The target is an EfeO-type cupredoxin-like domain-containing protein from Candidatus Magasanikbacteria.

Target sequence: MPSVSDVFAKAPQTSSTAPKNVLNEQGKQIVTMTAKGFQYTLTSAATIKAGVPTTLIVDDQGIQGCGIFLASRGLIDSFVELKLGKNTIDLGTPKAGTYKITCSMGMVAPVTLHIQ

Starting antibody Fv, numbered sequentially along each chain: VH: DVQLQESGPSLVKPSQTLSLTCSVTGDSIIYKLWSWIRKFPGNRLEYMGFVYASGDIFYNPSLKSRISITRDTSKNQYYLDLNSVTTEDTATYYCANIRKNYWGQGTLVTVSA VL: DIVLTQSPATLSVTPGNSVSLSCRASQSVLMLLHWYQQKSHESPRLLIKYASRRVSGIPSRFSGSGSGTDFTLSINSVETEDFGMYFCQQVVGKHKTFGGGTKLEIK

In silico complex, binder last:
């Protein structure tokens, strides 16, 4: 029986348990973020797997200005007008790369998503 | 159905505080931005400010020293206080949520001696 | 403050004719501009949101165009119920300023 220190020292807490945002929901990779004021905030891990069906969930908690129009070059063909509360956006099976999520006119500081 | 209703006095004396209530029915005021707007007799609209959450407010700079916008989530109401009024504050006052396009009917407040 | 200048101040038109109303911003507001109609003793009525998106229930004779600093509200074949005030409003930031308005009146 491995000792308690060995189990915790192995950092099982940093495994898939800690970054739970890459959990399957019908085999889908889930990215979550909040939108409030003039800011997007990623609430899941910033690094995800390429070539996996991926869903972006945005919780609009009162986003303002151009932040209502969410965009991401290479991940989203156009922009998405956010509605207050939960917004579910299908990202398909994204290719490896570094992507920025921002407003359609670039006035919100971008959130960076690394897909690899 | 969402309804906004302004209430308060229709006549206020100069130097007094104008106090209005917006009662919101059919939706919660939590996590939404609630504005006050006024229309002067010459058909000019002025954005006065908003309340969103505790400490998350905005006041028109031209009104900053005289205006306070507050809310009571337990009553689902938000409020306008405009102190030291003059006859130039005579207007129809509207409560609104601009993003949702909710507007009250407006209430005329006359400032007169 | 972002200043919105509407012109003309008054526009006289015979019903059936088409008109365009101008709104110019003192700095870019991107597409974050709304158009309202306001008749006497009524609340503002949102016609066009975000420069060009007609609100559900607004007649198709109303359309909006422009971005940045120059915006136009167009009314094709003005009807008698269209007379009244028209305002633009920008919603870029916290101070959501209005234009001075254009009065649309019967010629």
């Amino acid at each position: 029986m491995p000792s308690v220190s060995d189990v915790f020292a192995k950092a099982p807490q940093t495994s898939s348990t800690a970054p739970k945002n890459v959990l399957n929901e019908q085999g889908k990779q889930i990215v979550t973020m909040t939108a409030k004021g003039f800011q997007y905030t990623l609430t899941s891990a910033a690094t995800i797997k390429a070539g996996v069906p991926t869903t972006l969930i945005v919780d609009d908690q009162g986003i303002q200005g151009c932040g209502i129009f969410l965009a991401s070059r290479g991940l989203i063909d156009s922009f998405v007008e956010l509605k207050l509360g939960k917004n579910t956006i299908d990202l398909g099976t994204p290719k490896a790369g570094t992507y920025k999520i921002t407003c359609s006119m670039g006035m919100v500081a971008p959130v960076t998503l690394h897909i690899q | 159905d969402v309804q906004l209703q302004e209430s308060g006095p229709s006549l206020v004396k100069p130097s007094q505080t104008l106090s209005l209530t917006c009662s919101v029915t059919g939706d919660s005021i939590i996590y939404k931005l609630w504005s006050w707007i006024r229309k002067f007799p010459g058909n000019r609209l002025e954005y006065m400010g908003f309340v969103y959450a505790s400490g998350d407010i905005f006041y028109n700079p031209s009104l900053k020293s005289r205006i306070s916008i507050t809310r009571d989530t337990s009553k689902n109401q938000y409020y306008l206080d405009l102190n030291s009024v003059t006859t130039e504050d005579t207007a129809t006052y509207y409560c609104a949520n601009i993003r949702k396009n909710y507007w009250g009917q407006g209430t005329l407040v006359t400032v007169s001696a | 403050d972002i200043v919105l200048t509407q012109s003309p101040a008054t526009l006289s038109v015979t019903p059936g004719n088409s008109v365009s109303l101008s709104c110019r911003a003192s700095q870019s507001v991107l597409m974050l501009l709304h158009w309202y109609q306001q008749k006497s003793h009524e609340s503002p009525r949102l016609l066009i949101k975000y420069a060009s998106r007609r609100v559900s229930g607004i007649p198709s004779r109303f359309s909006g165009s422009g971005s940045g600093t120059d915006f136009t509200l167009s009314i094709n074949s003005v009807e008698t119920e269209d007379f009244g005030m028209y305002f633009c409003q920008q919603v870029v930031g916290k101070h959501k300023t209005f234009g001075g308005g254009t009065k649309l009146e019967i010629k």

All structures and outcomes here are computed predictions that have not been checked by experiment.

Is light V92A predicted to enhance affinity, reduce it or leave it alone?

Result: Predicted affinity is about the same, so the starting design remains the reference. In CDR-L3, Val92 rests against target Met107, whereas alanine only grazes it and its neighbors. Heavy Tyr31 gains contact with target Gln61. The valine's extra bulk appears dispensable.

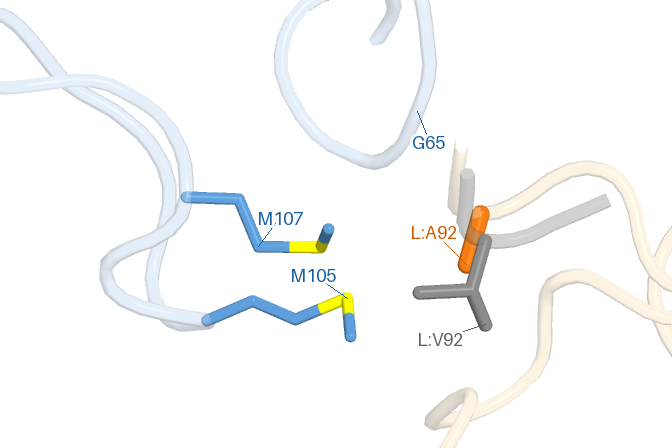
Light V92A near target Gly65, Met105 and Met107, with the old side chain gray, the new one orange and target residues blue. Only one of the repeated predictions is pictured each time, with dashes for its possible hydrogen bonds; the text follows the consensus of the predictions, so the two can differ.

Can light V91P be expected to help the antibody engage its target?

Result: No, it is predicted to be very harmful. Val91 in CDR-L3 hardly reaches target Gly65, yet the variant cannot be placed confidently. Proline may distort the loop by restricting its backbone.

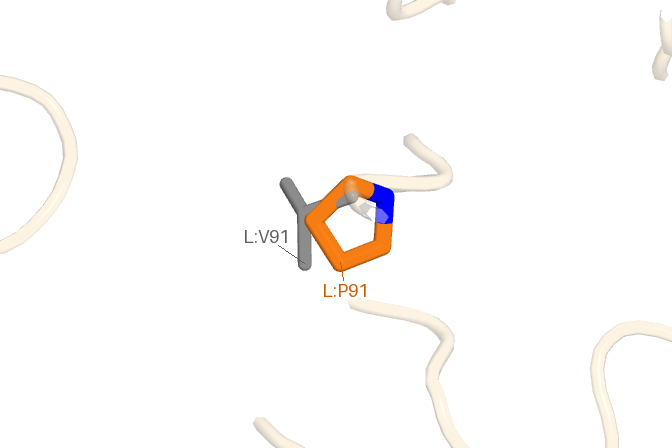
Light V91P laid onto the reference pose, with no target residue close enough to draw.

Does heavy R99K make a worse binder than the reference?

Result: No, modelled binding is similar, and arginine stays. Arg99 in CDR-H3 forms a salt bridge with target Asp60, lies against Ile68 and hydrogen-bonds to the backbone of Ile63 and Leu82. Lysine keeps all but the Leu82 bond, while some contacts elsewhere rearrange. Either long, positive side chain seems to suit this site.

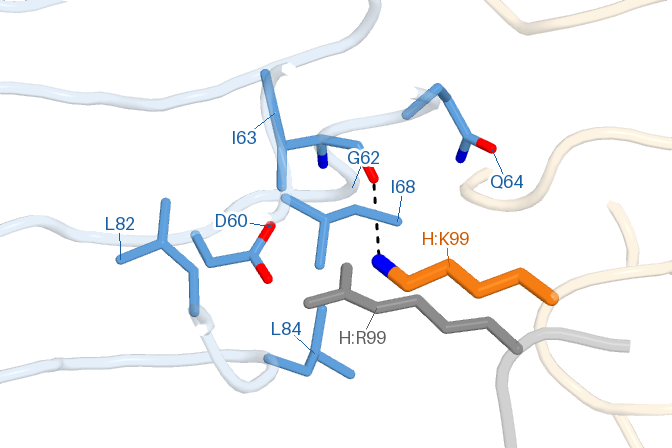
Heavy R99K among target Asp60, Gly62, Ile63, Gln64, Ile68, Leu82 and Leu84.

Is light V91D+K96F enhancing, neutral or detrimental?

Result: Detrimental, by prediction. These CDR-L3 residues originally just brush target Gly65 and Gln64, respectively. The variant has no reliable pose, so contacts cannot explain the loss or assign it to either replacement.

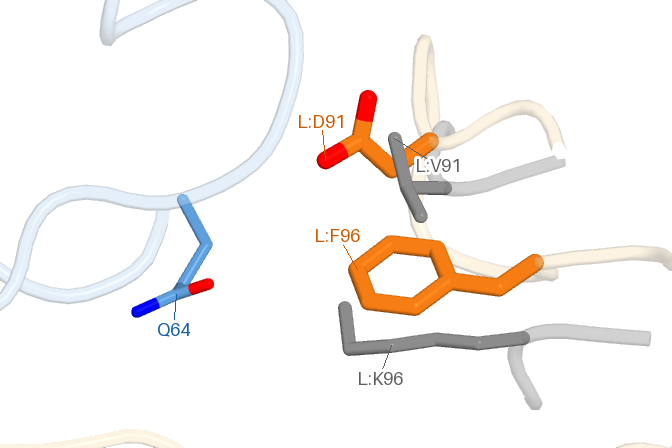
Light V91D+K96F with target Gln64.

Does heavy Y52D with light L32H benefit binding?

Result: No, predicted binding is far worse. Heavy Tyr52 in CDR-H2 lies against target Lys36 and Gly62 and bonds to the Gln61 backbone. Light Leu32 in CDR-L1 covers target Gly65, Cys66 and Phe69. More polar side chains may spoil either patch, but no dependable pose emerges.

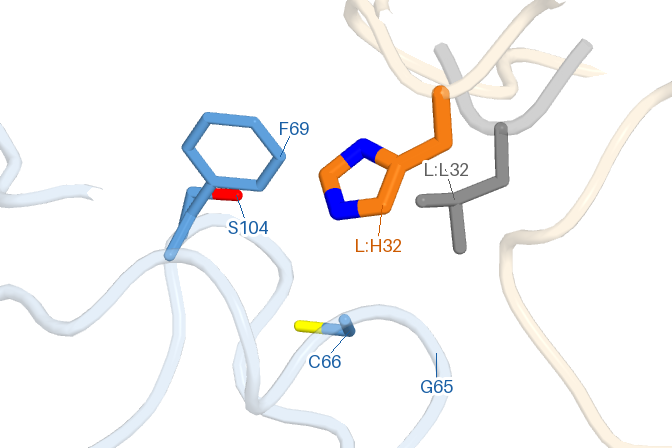
Light L32H near target Gly65, Cys66, Phe69 and Ser104.

Is binding weaker after light L30R?

Result: Yes, it is predicted to be weaker, and the pose becomes uncertain. Leu30 in CDR-L1 sits against target Met105 and Met107, a greasy surface that probably accommodates a charge poorly.

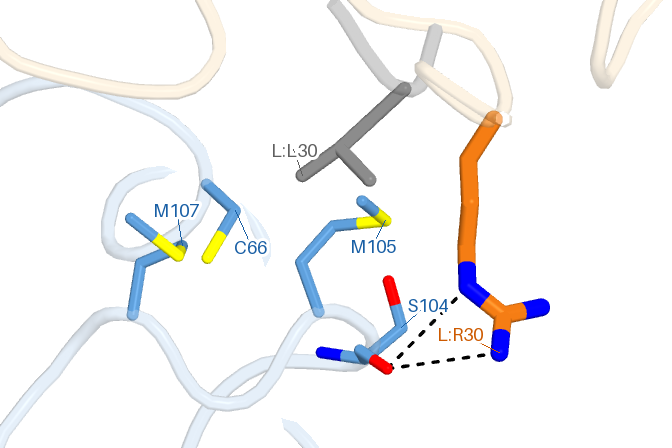
Light L30R beside target Cys66, Ser104, Met105 and Met107.

How should the effect of heavy L33V on affinity be classified?

Result: Strongly enhancing in the model, and this variant becomes the reference. Leu33 in CDR-H1 scarcely meets target Gln64, while valine settles against it. Heavy Arg99 also gains target Leu84, though heavy Tyr52 loses Gly62. The shorter side chain may let the surfaces seat better.

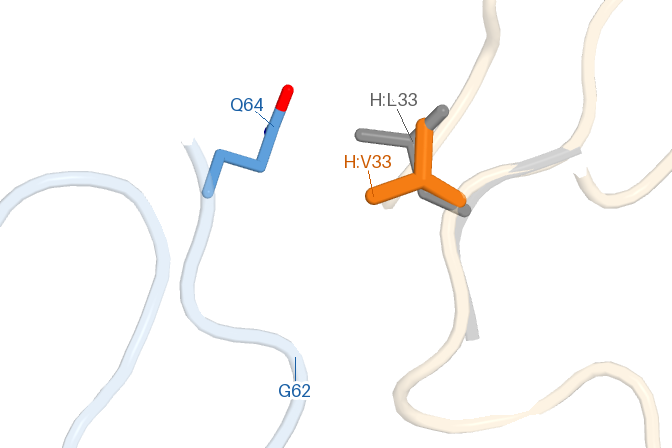
Heavy L33V near target Gly62 and Gln64, with the earlier binder laid onto the variant's pose.

Can heavy K100E with light K94E be regarded as beneficial?

Result: Yes, predicted binding improves, and both replacements carry forward. Heavy residue 100 in CDR-H3 stays against target Leu84, while light residue 94 in CDR-L3 moves from target Phe38 to Gln64. Heavy Val33 shifts from target Gln64 to Leu84, and heavy Tyr52 trades its hydrogen bond for packing against target Gly37 and Gly62. Neither glutamate forms a salt bridge with the target, so the gain may reflect repacking.

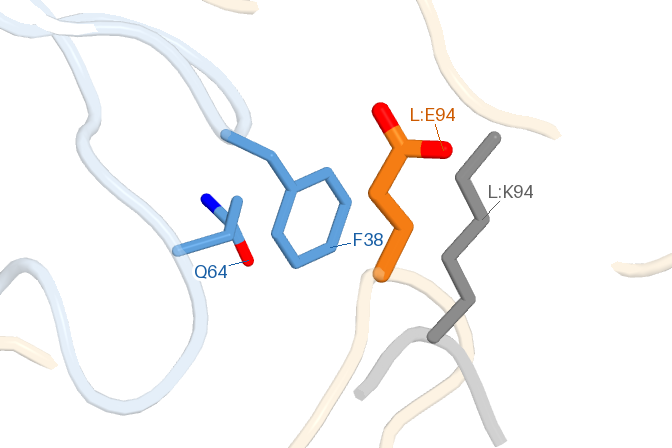
Light K94E with target Phe38 and Gln64.

Does heavy R99L with light R53L bind less well than the reference?

Result: Yes, computed binding is worse, and the pose changes. Heavy Arg99 loses its salt bridge to target Asp60, and light Arg53 in CDR-L2 loses its own to Glu81. Heavy Leu99 instead meets target Phe38, Cys66, Met105 and Met107, while light Leu53 finds no stable partner. The new hydrophobic contacts apparently fail to compensate.

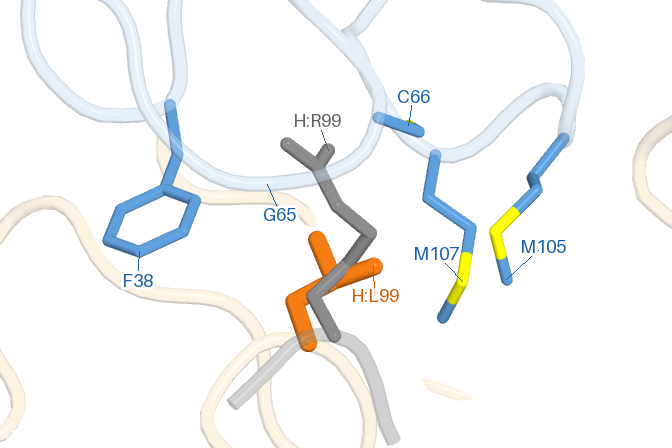
Heavy R99L near target Phe38, Gly65, Cys66, Met105 and Met107, with the earlier binder laid onto the variant's pose.

Does heavy Y31L+R99K raise, preserve or lower affinity?

Result: It sharply lowers predicted affinity, leaving no trustworthy pose. Tyr31 in CDR-H1 only skims target Asp60 and Gly85. Lysine was tolerated at heavy 99 earlier, so the cause could be the lost tyrosine, the combination or the changed background.

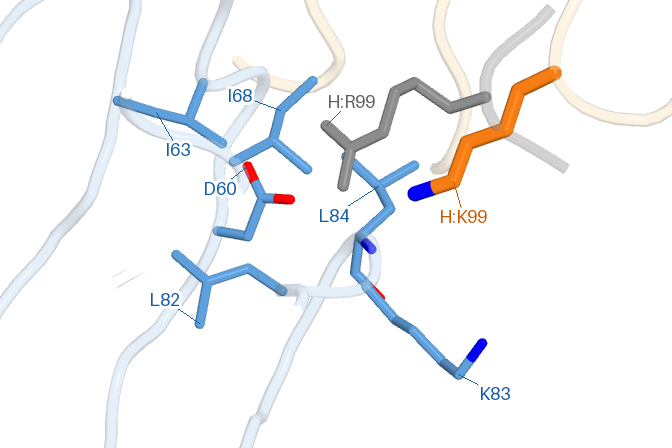
Heavy R99K among target Asp60, Ile63, Ile68, Leu82, Lys83 and Leu84.

Is light M31F+V92A good for engagement of the target?

Result: Yes, modelled binding is better, and this becomes the reference. Phe31 in CDR-L1 meets target Phe69 and Met105, as methionine did, while Ala92 eases away from Met107. Heavy Ala53 gains a backbone hydrogen bond with target Gln61 and light Leu32 gains Cys66, although light Lys49 loses its salt bridge to Glu81. The ring plausibly suits this hydrophobic patch, but it is not tested alone.

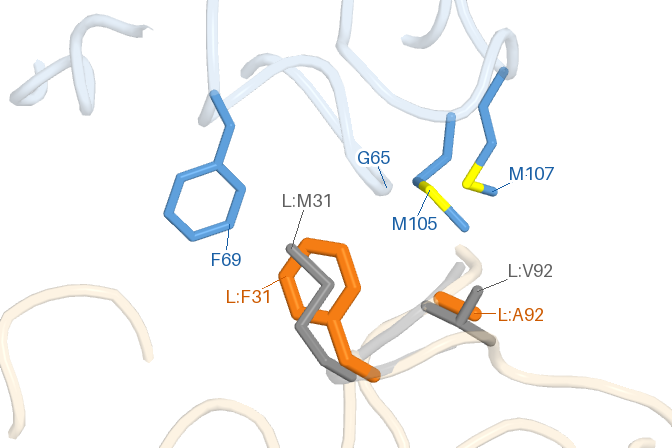
Light M31F+V92A with target Gly65, Phe69, Met105 and Met107.

Is the antibody a poorer binder after light L32I+G93P?

Result: Yes, it is predicted to be far poorer, with no convincing pose. Leu32 fits against target Gly65 and Cys66, and Gly93 in CDR-L3 lightly touches Phe38 and Gln64. Isoleucine's branching near the backbone or proline's rigidity could upset that fit.

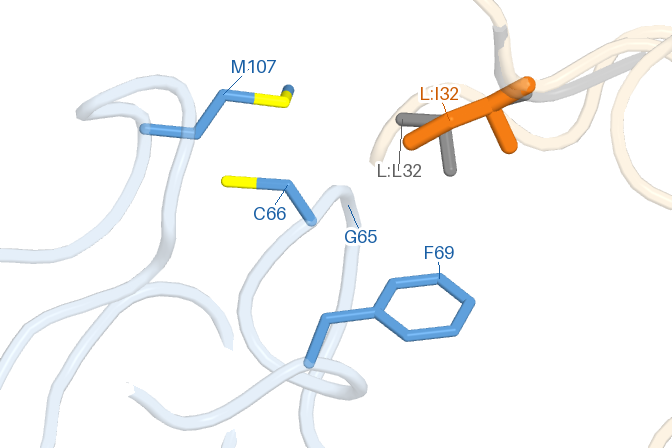
Light L32I laid onto the reference pose, near target Gly65, Cys66, Phe69 and Met107.

Is heavy S54D+F58H helpful, harmful or neutral?

Result: Neutral in the prediction, so neither CDR-H2 replacement is kept. Asp54 turns serine's hydrogen bond with target Lys36 into a salt bridge, perhaps an even trade once the charge sheds water. Neither side chain at heavy 58 holds a lasting target contact.

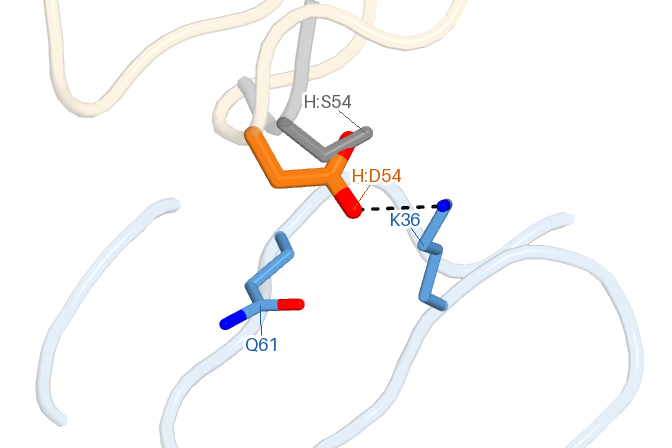
Heavy S54D near target Lys36 and Gln61.

Does light L32G improve engagement?

Result: No, expected binding is much worse. Glycine gives up the packing against target Gly65 and Cys66, and light Phe31 loses target Phe69. The leucine may support its neighbors as well as fill space, and a restored salt bridge from light Lys49 to target Glu81 does not rescue the variant.

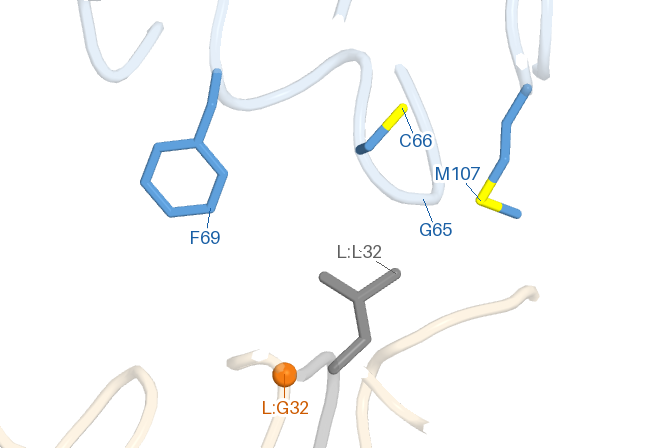
Light L32G with target Gly65, Cys66, Phe69 and Met107.

Does heavy E100W with light F31Y weaken binding?

Result: Yes, greatly, in the model. Heavy Trp100 loses glutamate's contact with target Leu84. Light Tyr31 keeps target Phe69 and Met105 and adds a hydrogen bond to Ser104, but CDR-H2 loses contacts with target Lys36, Gln61 and Gln64. Either larger side chain might unsettle the fit.

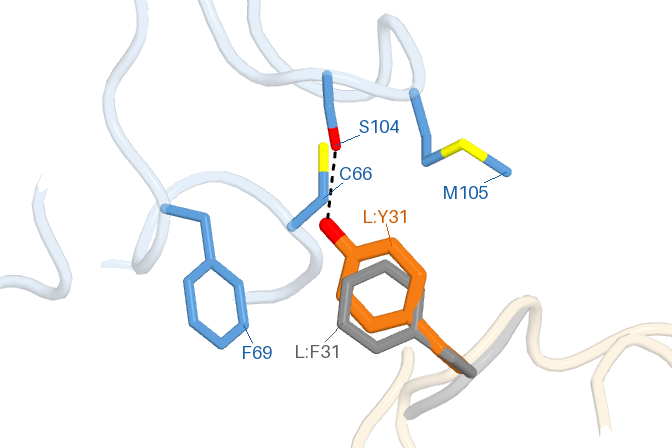
Light F31Y beside target Cys66, Phe69, Ser104 and Met105.

What kind of effect does light Y50F+G93E have on affinity?

Result: A neutral predicted effect, and the reference stands. Phe50 in CDR-L2 retains tyrosine's packing against target Ile68 and Phe69, suggesting the ring matters more than the hydroxyl. Light Glu93, like glycine, only brushes target Phe38 and Gln64.

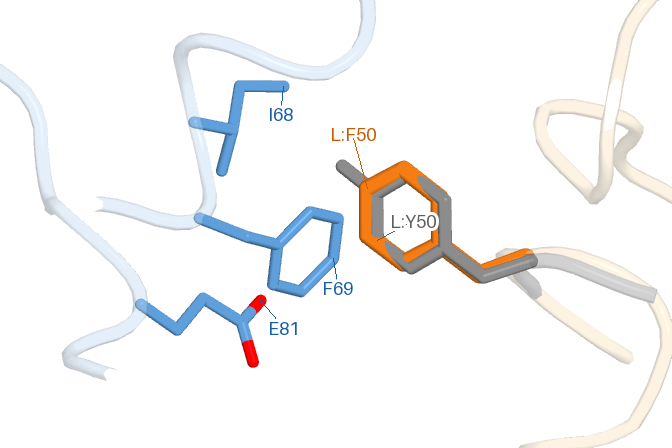
Light Y50F near target Ile68, Phe69 and Glu81.

Is light L32H beneficial on its own?

Result: No, predicted binding is worse. Histidine keeps target Gly65 but exchanges Cys66 for Phe69, while light Leu30 loses target Met107 and light Phe31 loses Met105. A flat, polar ring seems to seat this loop less well than leucine.

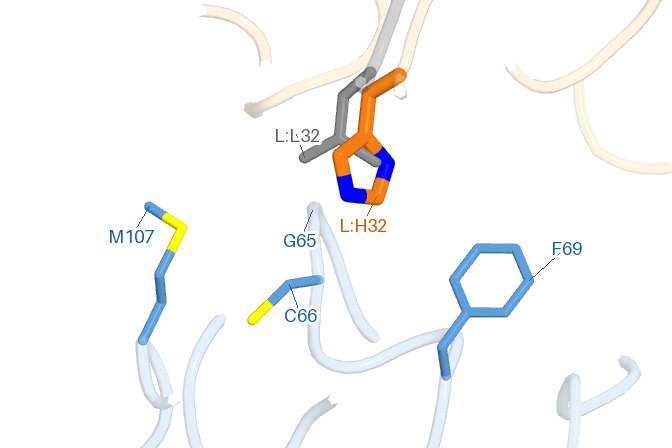
Light L32H with target Gly65, Cys66, Phe69 and Met107.

Does light V91L+A92Y bind worse than the reference?

Result: No, it is expected to bind about equally, and the reference is retained. Leu91 stays at the fringe of target Gly65, and Tyr92 leans on target Met107 without evident benefit.

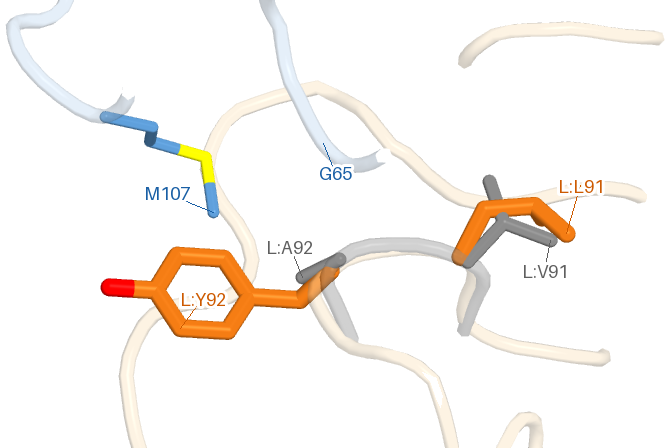
Light V91L+A92Y near target Gly65 and Met107.

The best design overall carries heavy L33V+K100E and light M31F+V92A+K94E. It is predicted to bind far better than the start, with a confidently modelled interface.

Final sequence: VH: DVQLQESGPSLVKPSQTLSLTCSVTGDSIIYKVWSWIRKFPGNRLEYMGFVYASGDIFYNPSLKSRISITRDTSKNQYYLDLNSVTTEDTATYYCANIRENYWGQGTLVTVSA VL: DIVLTQSPATLSVTPGNSVSLSCRASQSVLFLLHWYQQKSHESPRLLIKYASRRVSGIPSRFSGSGSGTDFTLSINSVETEDFGMYFCQQVAGEHKTFGGGTKLEIK

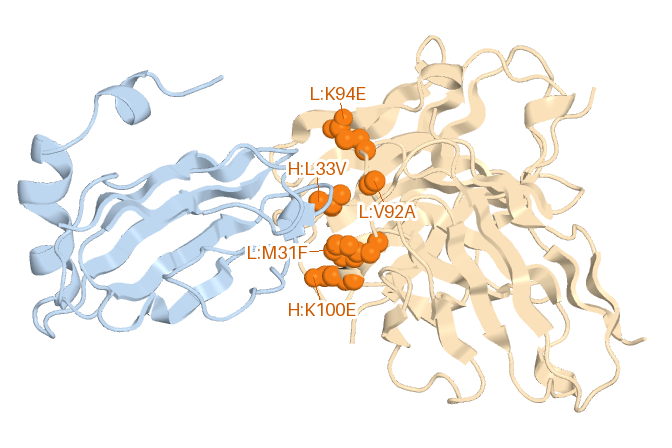
The final complex, with the target pale blue, the binder pale orange and side chains that differ from the start as orange spheres.

The predictions favor a hydrophobic light-chain surface over target Cys66, Ile68, Phe69, Met105 and Met107. That means leucine at light 30 and especially 32, phenylalanine at 31 and an aromatic ring at 50. They also favor complementary polar partners: a long, positive side chain at heavy 99 for target Asp60, light Arg53 for target Glu81, and heavy Ser54 and Asp56 for target Lys36, with heavy Tyr52 packed alongside.

The clearest single predicted gain comes from a compact valine at heavy 33, which ends up against target Leu84. Glutamates at heavy 100 and light 94 are favored as a pair, while light 92 accepts several sizes.

The predictions argue against arginine at light 30, glycine or histidine at light 32, proline at light 91, and swapping both salt-bridging arginines for leucine. Heavy Y31L, Y52D and E100W and light F31Y, L32I, V91D, G93P and K96F also warrant caution, though each is tested only as part of a pair.